The binder covers a mostly helical surface of the target, a DinB family protein from Chloroflexota, where hydrophobic side chains lie among acidic ones beside a short loop. All structures and binding effects described here are inferred by computation, not observed.

Target: MTTQIQAPASDEYASFYSDYVQRAISRIDVIAALPLQIDEIISALGHLTDEQARFKFGPAEWSIKEVIGHLTDVERVFSYRLLRISRNDQIPLPGFEQDDYVREAGFDNSSLSDLINEFELLRRANILAIKNMSNESVSRLGTASGATVSARALIHMMVGHVEHHMACLHEKYLPNVKQF

Starting design: MSERERRRRAAFGLLAFLKYTPDEELRQKYLKKAREYLPGDDYDDLFSLFDDIEESENANERNELIDVAYLYLREDDDDDESVLRALRRSRRRQ

A model of the two together, with the target as the first chain:
Amino acid sequence: MTTQIQAPASDEYASFYSDYVQRAISRIDVIAALPLQIDEIISALGHLTDEQARFKFGPAEWSIKEVIGHLTDVERVFSYRLLRISRNDQIPLPGFEQDDYVREAGFDNSSLSDLINEFELLRRANILAIKNMSNESVSRLGTASGATVSARALIHMMVGHVEHHMACLHEKYLPNVKQF
Amino acid sequence: MSERERRRRAAFGLLAFLKYTPDEELRQKYLKKAREYLPGDDYDDLFSLFDDIEESENANERNELIDVAYLYLREDDDDDESVLRALRRSRRRQ
């Protein structure tokens, strides 16, 4: 039963994930960060109306609803990879096209409350799964999207991916959303 | 939900805004507001941590300190001593 997870070495993830891993390392620890990010999302977004949550800071940019829906898409994909790799399953796992997924999902048509709740439920399931992993399974390596990745790198990437989008939300979205 | 719990959640949200804002003046305003939500002397150790957050020189140190503050504010059970031990360890490492 794992209560702390070591940071992955740089050869345990593709280099384009380095920012996510570093963002996760900047938290007190990745296990504690997992539930804290739920509260951070609720604090930042939970008071917005559905109209406010359709805000885009530019015509080619996602809405707030599309960002939160994307967080859930990535949580699912990363947790699926975590499942397979932590079980020592060596089948190479596919990538996905995030812009295509956001376009097809229609997140602007969902309520913001449902989008936040779905992320919360998925993250809470993943928290339990991660809590119950052995030290051996946390260190396992596999292949996803053509690159080597470890189970602990995936856990750091789950935290860092949310951290990345939360920073963007606070910088580019939230200051520009008018109160109604 | 109790008034104490509501105030702690408000302070949590202000720390989250503080964490993600690049503007130092706004960070200071959020921190001042967070103190105002937490009246009384029950928060002296947390306010010492807030001083450390204000004085932090880089985002990594600030993020770690904010996580300690989050844990303090989220937990209202008998883990207050554990949060204080984590706070002391964080200050020693810095």
């Amino acid at each position: 039963m794992t209560t702390q997870i070591q940071a992955p070495a740089s050869d345990e993830y593709a280099s384009f994930y380095s920012d996510y891993v570093q963002r996760a390392i900047s938290r007190i620890d990745v296990i504690a960060a997992l539930p804290l990010q739920i509260d951070e999302i609720i604090s930042a977004l939970g008071h917005l109306t559905d109209e406010q949550a359709r805000f885009k800071f530019g015509p080619a940019e996602w809405s707030i609803k599309e960002v939160i829906g994307h967080l859930t898409d990535v949580e699912r994909v990363f947790s699926y990879r975590l499942l397979r790799i932590s079980r020592n399953d060596q089948i190479p796992l596919p990538g996905f096209e995030q812009d295509d997924y956001v376009r097809e999902a229609g997140f602007d048509n969902s309520s913001l409350s449902d989008l936040i709740n779905e992320f919360e439920l998925l993250r809470r399931a993943n928290i339990l799964a991660i809590k119950n992993m052995s030290n051996e399974s946390v260190s396992r390596l596999g292949t996803a999207s053509g690159a080597t990745v470890s189970a602990r790198a995936l856990i750091h990437m789950m935290v860092g991916h949310v951290e990345h989008h939360m920073a963007c939300l606070h910088e580019k979205y939230l200051p520009n959303v008018k109160q109604f | 939900m109790s008034e104490r719990e509501r105030r702690r959640r408000a302070a949590f949200g202000l720390l989250a805004f503080l964490k993600y804002t690049p503007d130092e003046e706004l960070r200071q305003k959020y921190l001042k507001k967070a103190r105002e939500y937490l009246p009384g002397d029950d928060y002296d150790d947390l306010f010492s941590l807030f001083d450390d957050i204000e004085e932090s020189e880089n985002a990594n140190e600030r993020n770690e300190l904010i996580d300690v503050a989050y844990l303090y504010l989220r937990e209202d059970d008998d883990d207050d001593e554990s949060v204080l031990r984590a706070l002391r360890r964080s200050r020693r490492r810095q």

The binder's first helix lays Phe12 against target Leu36, Asp39 and Glu40, and Phe17 against His170. Binder Tyr20 hydrogen-bonds to Glu163 and rests on Met166, Ala167 and His170. The binder's fourth helix runs from target Leu36 to the loop residues Arg27 and Ile28.

## Mutant 1: F17N, Y20H, N63Y

Together, F17N, Y20H and N63Y score far below the starting design, and no reliable binding pose is predicted. Both aromatic residues touching target His170 become smaller and more polar, which may weaken packing. Binder position 63, which grazed target Ser26, also changes, so the cause is not isolated.

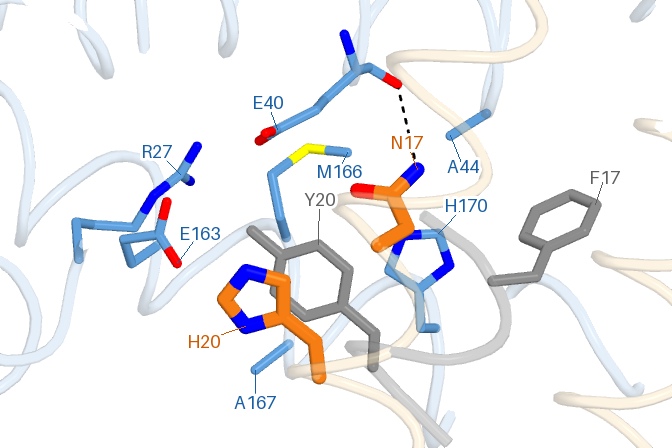
Y20H and F17N near target Glu163, Met166 and His170, with old side chains gray, new ones orange and target residues blue. Here and below, any dashes link polar atoms that lie close in one sampled model; the discussion ignores those that don't recur across predictions.

## Mutant 2: Y20M

Y20M alone is far inferior by the score and leaves the pose uncertain. Methionine is hydrophobic but flexible, and it plausibly cannot replace tyrosine's fit against target Met166, Ala167 and His170 in this design.

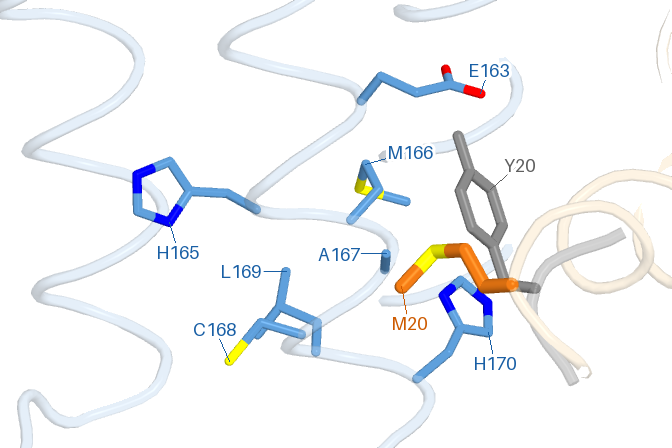
Y20M laid onto the earlier pose, near target Glu163, Met166, Ala167 and His170.

## Mutant 3: F12N

With F12N, the design falls far below the start and has no dependable pose. The ring covered target Leu36 and lay against Asp39 and Glu40. A small polar amide probably cannot bury that surface.

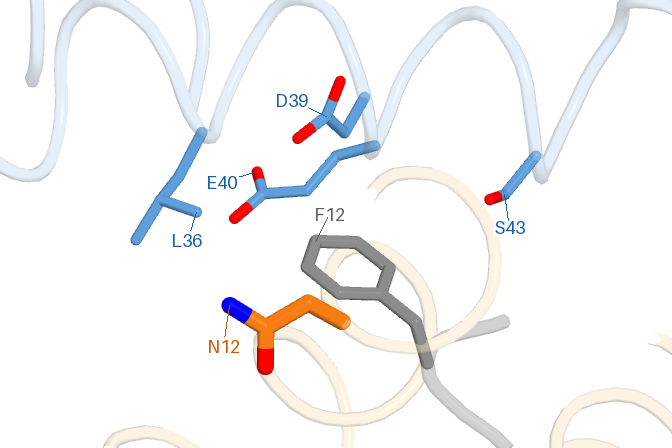
F12N beside target Leu36, Asp39, Glu40 and Ser43.

## Mutant 4: F17S, Y20M, D52A

F17S, Y20M and D52A score far below the start, again without a trustworthy pose. Y20M was enough for such a drop, so we learn little about removing the ring at binder position 17 or changing Asp52, which had no steady target contact.

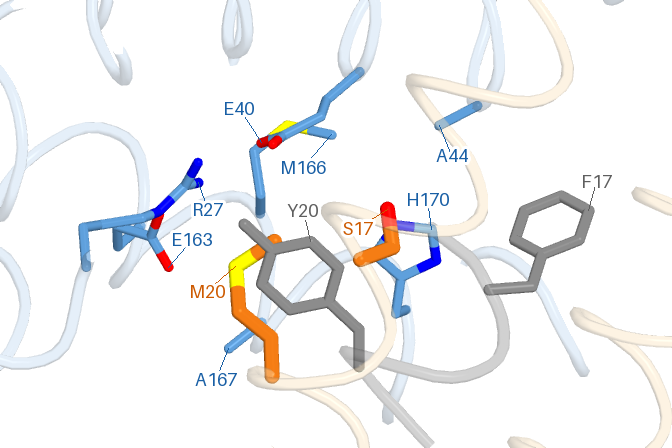
Y20M and F17S near target Glu163, Met166 and His170.

## Mutant 5: K19R

K19R is superior by the score and is carried forward. The binder's lysine formed salt bridges with target Glu40 and Glu163. Arginine keeps only the first, but packs against target Arg27 despite their like charges, as flat guanidinium groups can. Binder Phe17 also reaches target Leu174. The extra packing may explain the gain.

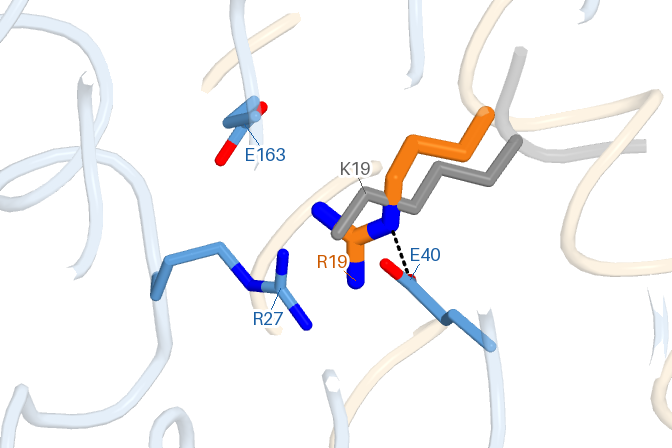
K19R among target Arg27, Glu40 and Glu163.

## Mutant 6: R74A

R74A scores far below the best design so far. Arg74, on the binder's fourth helix, lay against target Leu36 and formed a salt bridge with Asp39. Alanine reaches neither, and although contacts shift elsewhere, losing this long, positive side chain is the likely cost.

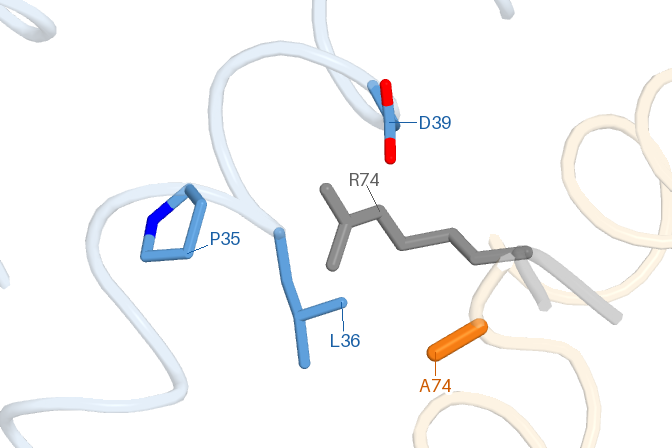
R74A beside target Pro35, Leu36 and Asp39.

## Mutant 7: Q28E

Q28E leaves the score about level and is not kept. Neither side chain at this position on the binder's second helix steadily touches the target. Binder Asn60 and Asn63 gain contact with target Ser26, without evident benefit.

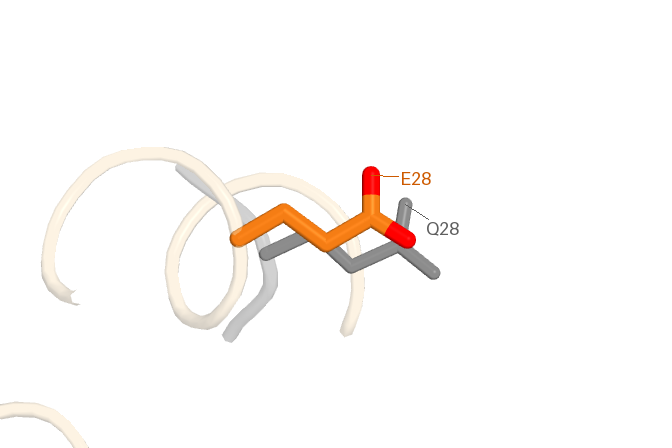
Q28E, with no target residue close enough to draw.

## Mutant 8: Y20L, E24K, P39A

The combination of Y20L, E24K and P39A is far inferior by the score, with no convincing pose. Leucine gives up the tyrosine ring and its hydrogen bond, by now made to target Glu40. Binder Glu24 and Pro39 had no steady target contacts, but changing them could affect the fold, so the cause remains open.

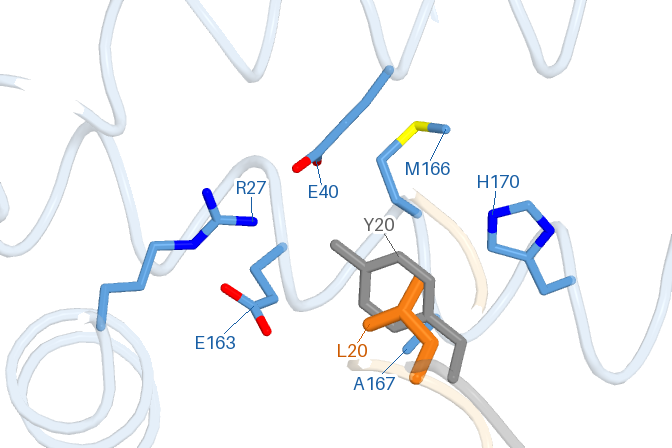
Y20L near target Glu40, Glu163, Met166 and His170.

## Mutant 9: R19Y

R19Y scores far below the best design so far, and the pose becomes unreliable. Lysine and arginine could both pair with target Glu40, whereas neutral tyrosine cannot form a salt bridge. This suggests that the site prefers a positive charge.

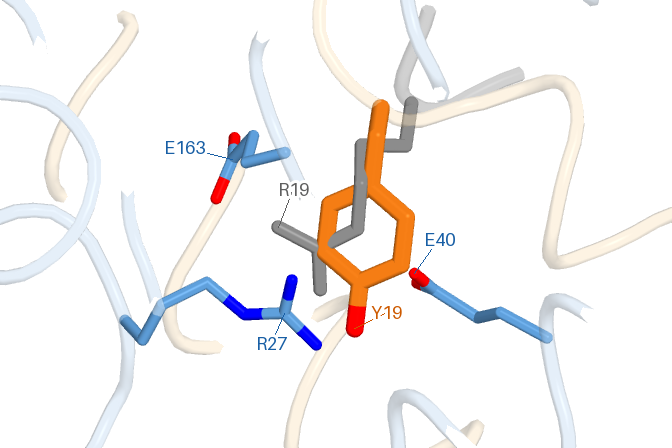
R19Y laid onto the earlier pose, among target Arg27, Glu40 and Glu163.

## Mutant 10: A16L, Y70M, R74K

A16L, Y70M and R74K together score above the best design so far, and all are carried forward. Binder Ala16 only brushed target His170, while leucine reaches Glu40, Ala44, Met166 and His170. Binder Met70 preserves tyrosine's packing against Leu36 and Glu40 without its hydrogen bond, and Lys74 keeps the Asp39 salt bridge while leaving Leu36. Filling space at position 16 may help, but no change is tested separately.

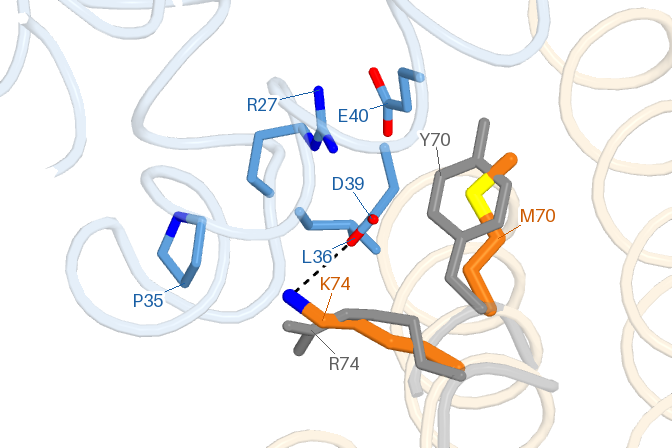
R74K and Y70M near target Leu36, Asp39 and Glu40.

## Mutant 11: Y20L, L26A, N60I, E64R

With Y20L, L26A, N60I and E64R, the design is superior by the score, and all four are kept. The pose shifts. Binder Glu64 only touched target Ile28, whereas arginine lies along Arg27 and Ile28 and hydrogen-bonds to the backbone of Ile25 and Arg27. Binder Ile60 retains the Ser26 contact, and position 26 still has no steady contact.

Binder Leu20 holds Met166, Ala167 and His170, Arg19 again pairs with Glu163, and Leu16 withdraws from Met166 and His170. The loop hydrogen bonds may contribute, though the credit belongs to the group. Compared with mutant 8, the result shows that Y20L can be accommodated with different accompanying changes.

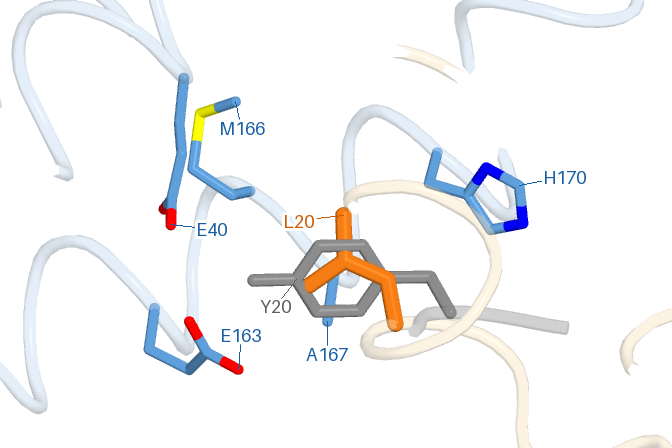
Y20L near target Glu163, Met166, Ala167 and His170.

## Mutant 12: G13N, L16Y, L20K, R64E

G13N, L16Y, L20K and R64E score far below the best design so far and yield no reliable pose. Lysine brings charge against target Met166 and Ala167, and glutamate cannot donate arginine's hydrogen bonds to the loop. Larger side chains at binder positions 13 and 16 may crowd target Ser43 and Glu40. Any of these could contribute.

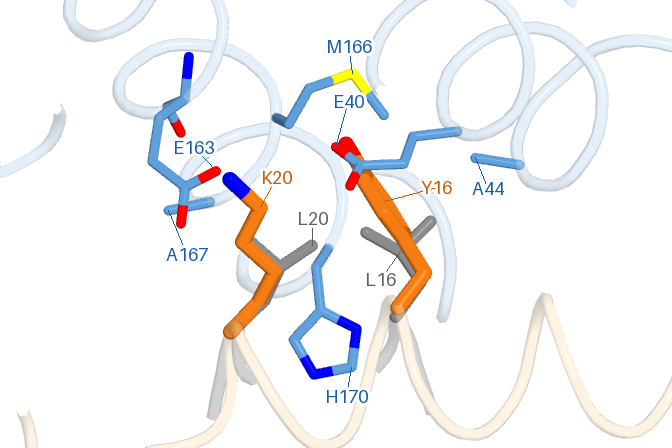
L20K and L16Y laid onto the earlier pose, near target Glu40, Met166 and His170.

## Mutant 13: R19K, L20M, N63H, D67Y

Far inferior by the score, the mutant with R19K, L20M, N63H and D67Y also lacks a dependable pose. Binder Asp67 formed a salt bridge with target Arg27 and a hydrogen bond to the Ile28 backbone, and tyrosine removes its charge. Methionine at position 20 and lysine at 19 each scored below an alternative earlier, while position 63 only grazed target Ser26. Their effects cannot be separated.

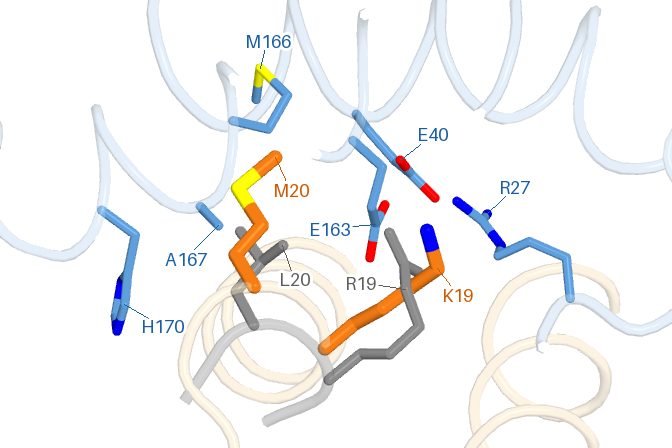
L20M and R19K laid onto the earlier pose, near target Arg27, Glu40, Glu163 and Met166.

## Mutant 14: T21S

T21S scores on a par with the best design so far and is not kept. This binder loop position only brushes target His170 with either side chain, so the lost methyl group seems to matter little.

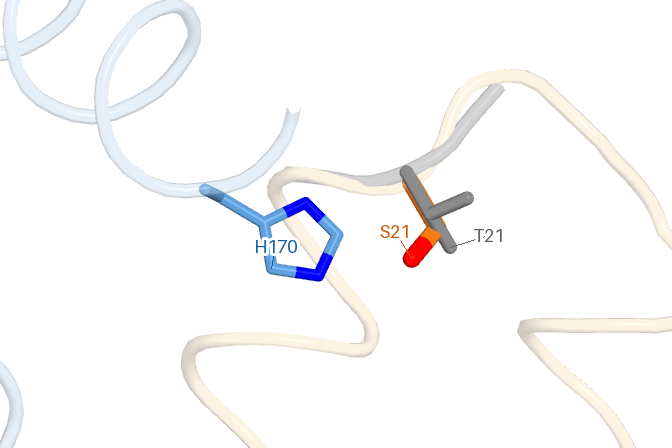
T21S beside target His170.

## Mutant 15: D80S

The score hardly moves with D80S, which is not retained. Neither aspartate nor serine at this site on the binder's fifth helix makes steady target contact.

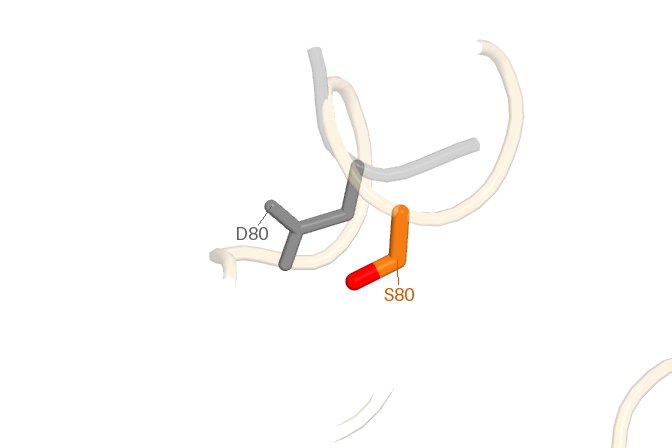
D80S, with no target residue close enough to draw.

## Mutant 16: F17S, P22K, D41L

F17S, P22K and D41L roughly tie with the best design so far and are not kept. The pose shifts, and serine only grazes target His170 where phenylalanine covered His170 and Leu174. Binder positions 22 and 41 make no steady target contact before or after. The ring appears dispensable here, though compensation is possible.

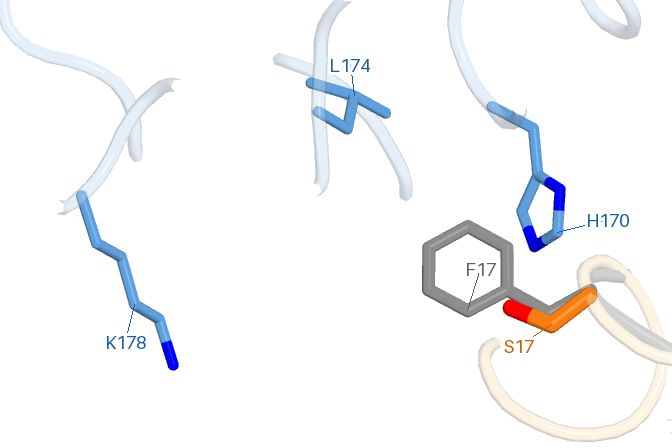
F17S near target His170, Leu174 and Lys178.

## The resulting design

Mutant 11 is the best overall and scores far above the start, with a confidently predicted interface. It carries A16L, K19R, Y20L, L26A, N60I, E64R, Y70M and R74K.

Final design: MSERERRRRAAFGLLLFLRLTPDEEARQKYLKKAREYLPGDDYDDLFSLFDDIEESENAIERNRLIDVAMLYLKEDDDDDESVLRALRRSRRRQ

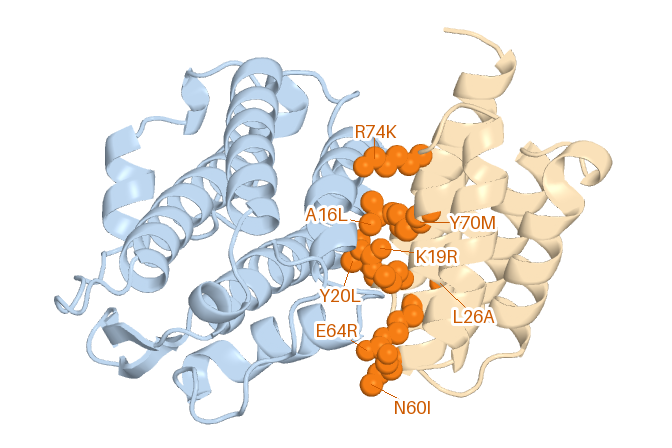
The whole final complex, with the target pale blue, the binder pale orange and side chains that differ from the start as orange spheres.

## What the target wants

The predictions favor a large hydrophobic side chain at binder position 12, covering target Leu36, with Met70 and Leu71 packing on the same residue. They also favor positive charges at binder positions 19, preferably arginine facing Glu40 and Glu163, and 74, where arginine or lysine pairs with Asp39.

Binder position 20 needs to fit against target Met166, Ala167 and His170. Tyrosine serves, as does leucine in the final setting, but every mutant with methionine, histidine or lysine there scores far lower. Leucine at binder position 16, and Arg64 and Asp67 against the target loop, belong to the favored design, although none is tested alone.

The predictions argue against making position 12 small and polar, removing the charge at 19 or truncating 74. Single conservative changes at the rim or away from the interface make little predicted difference.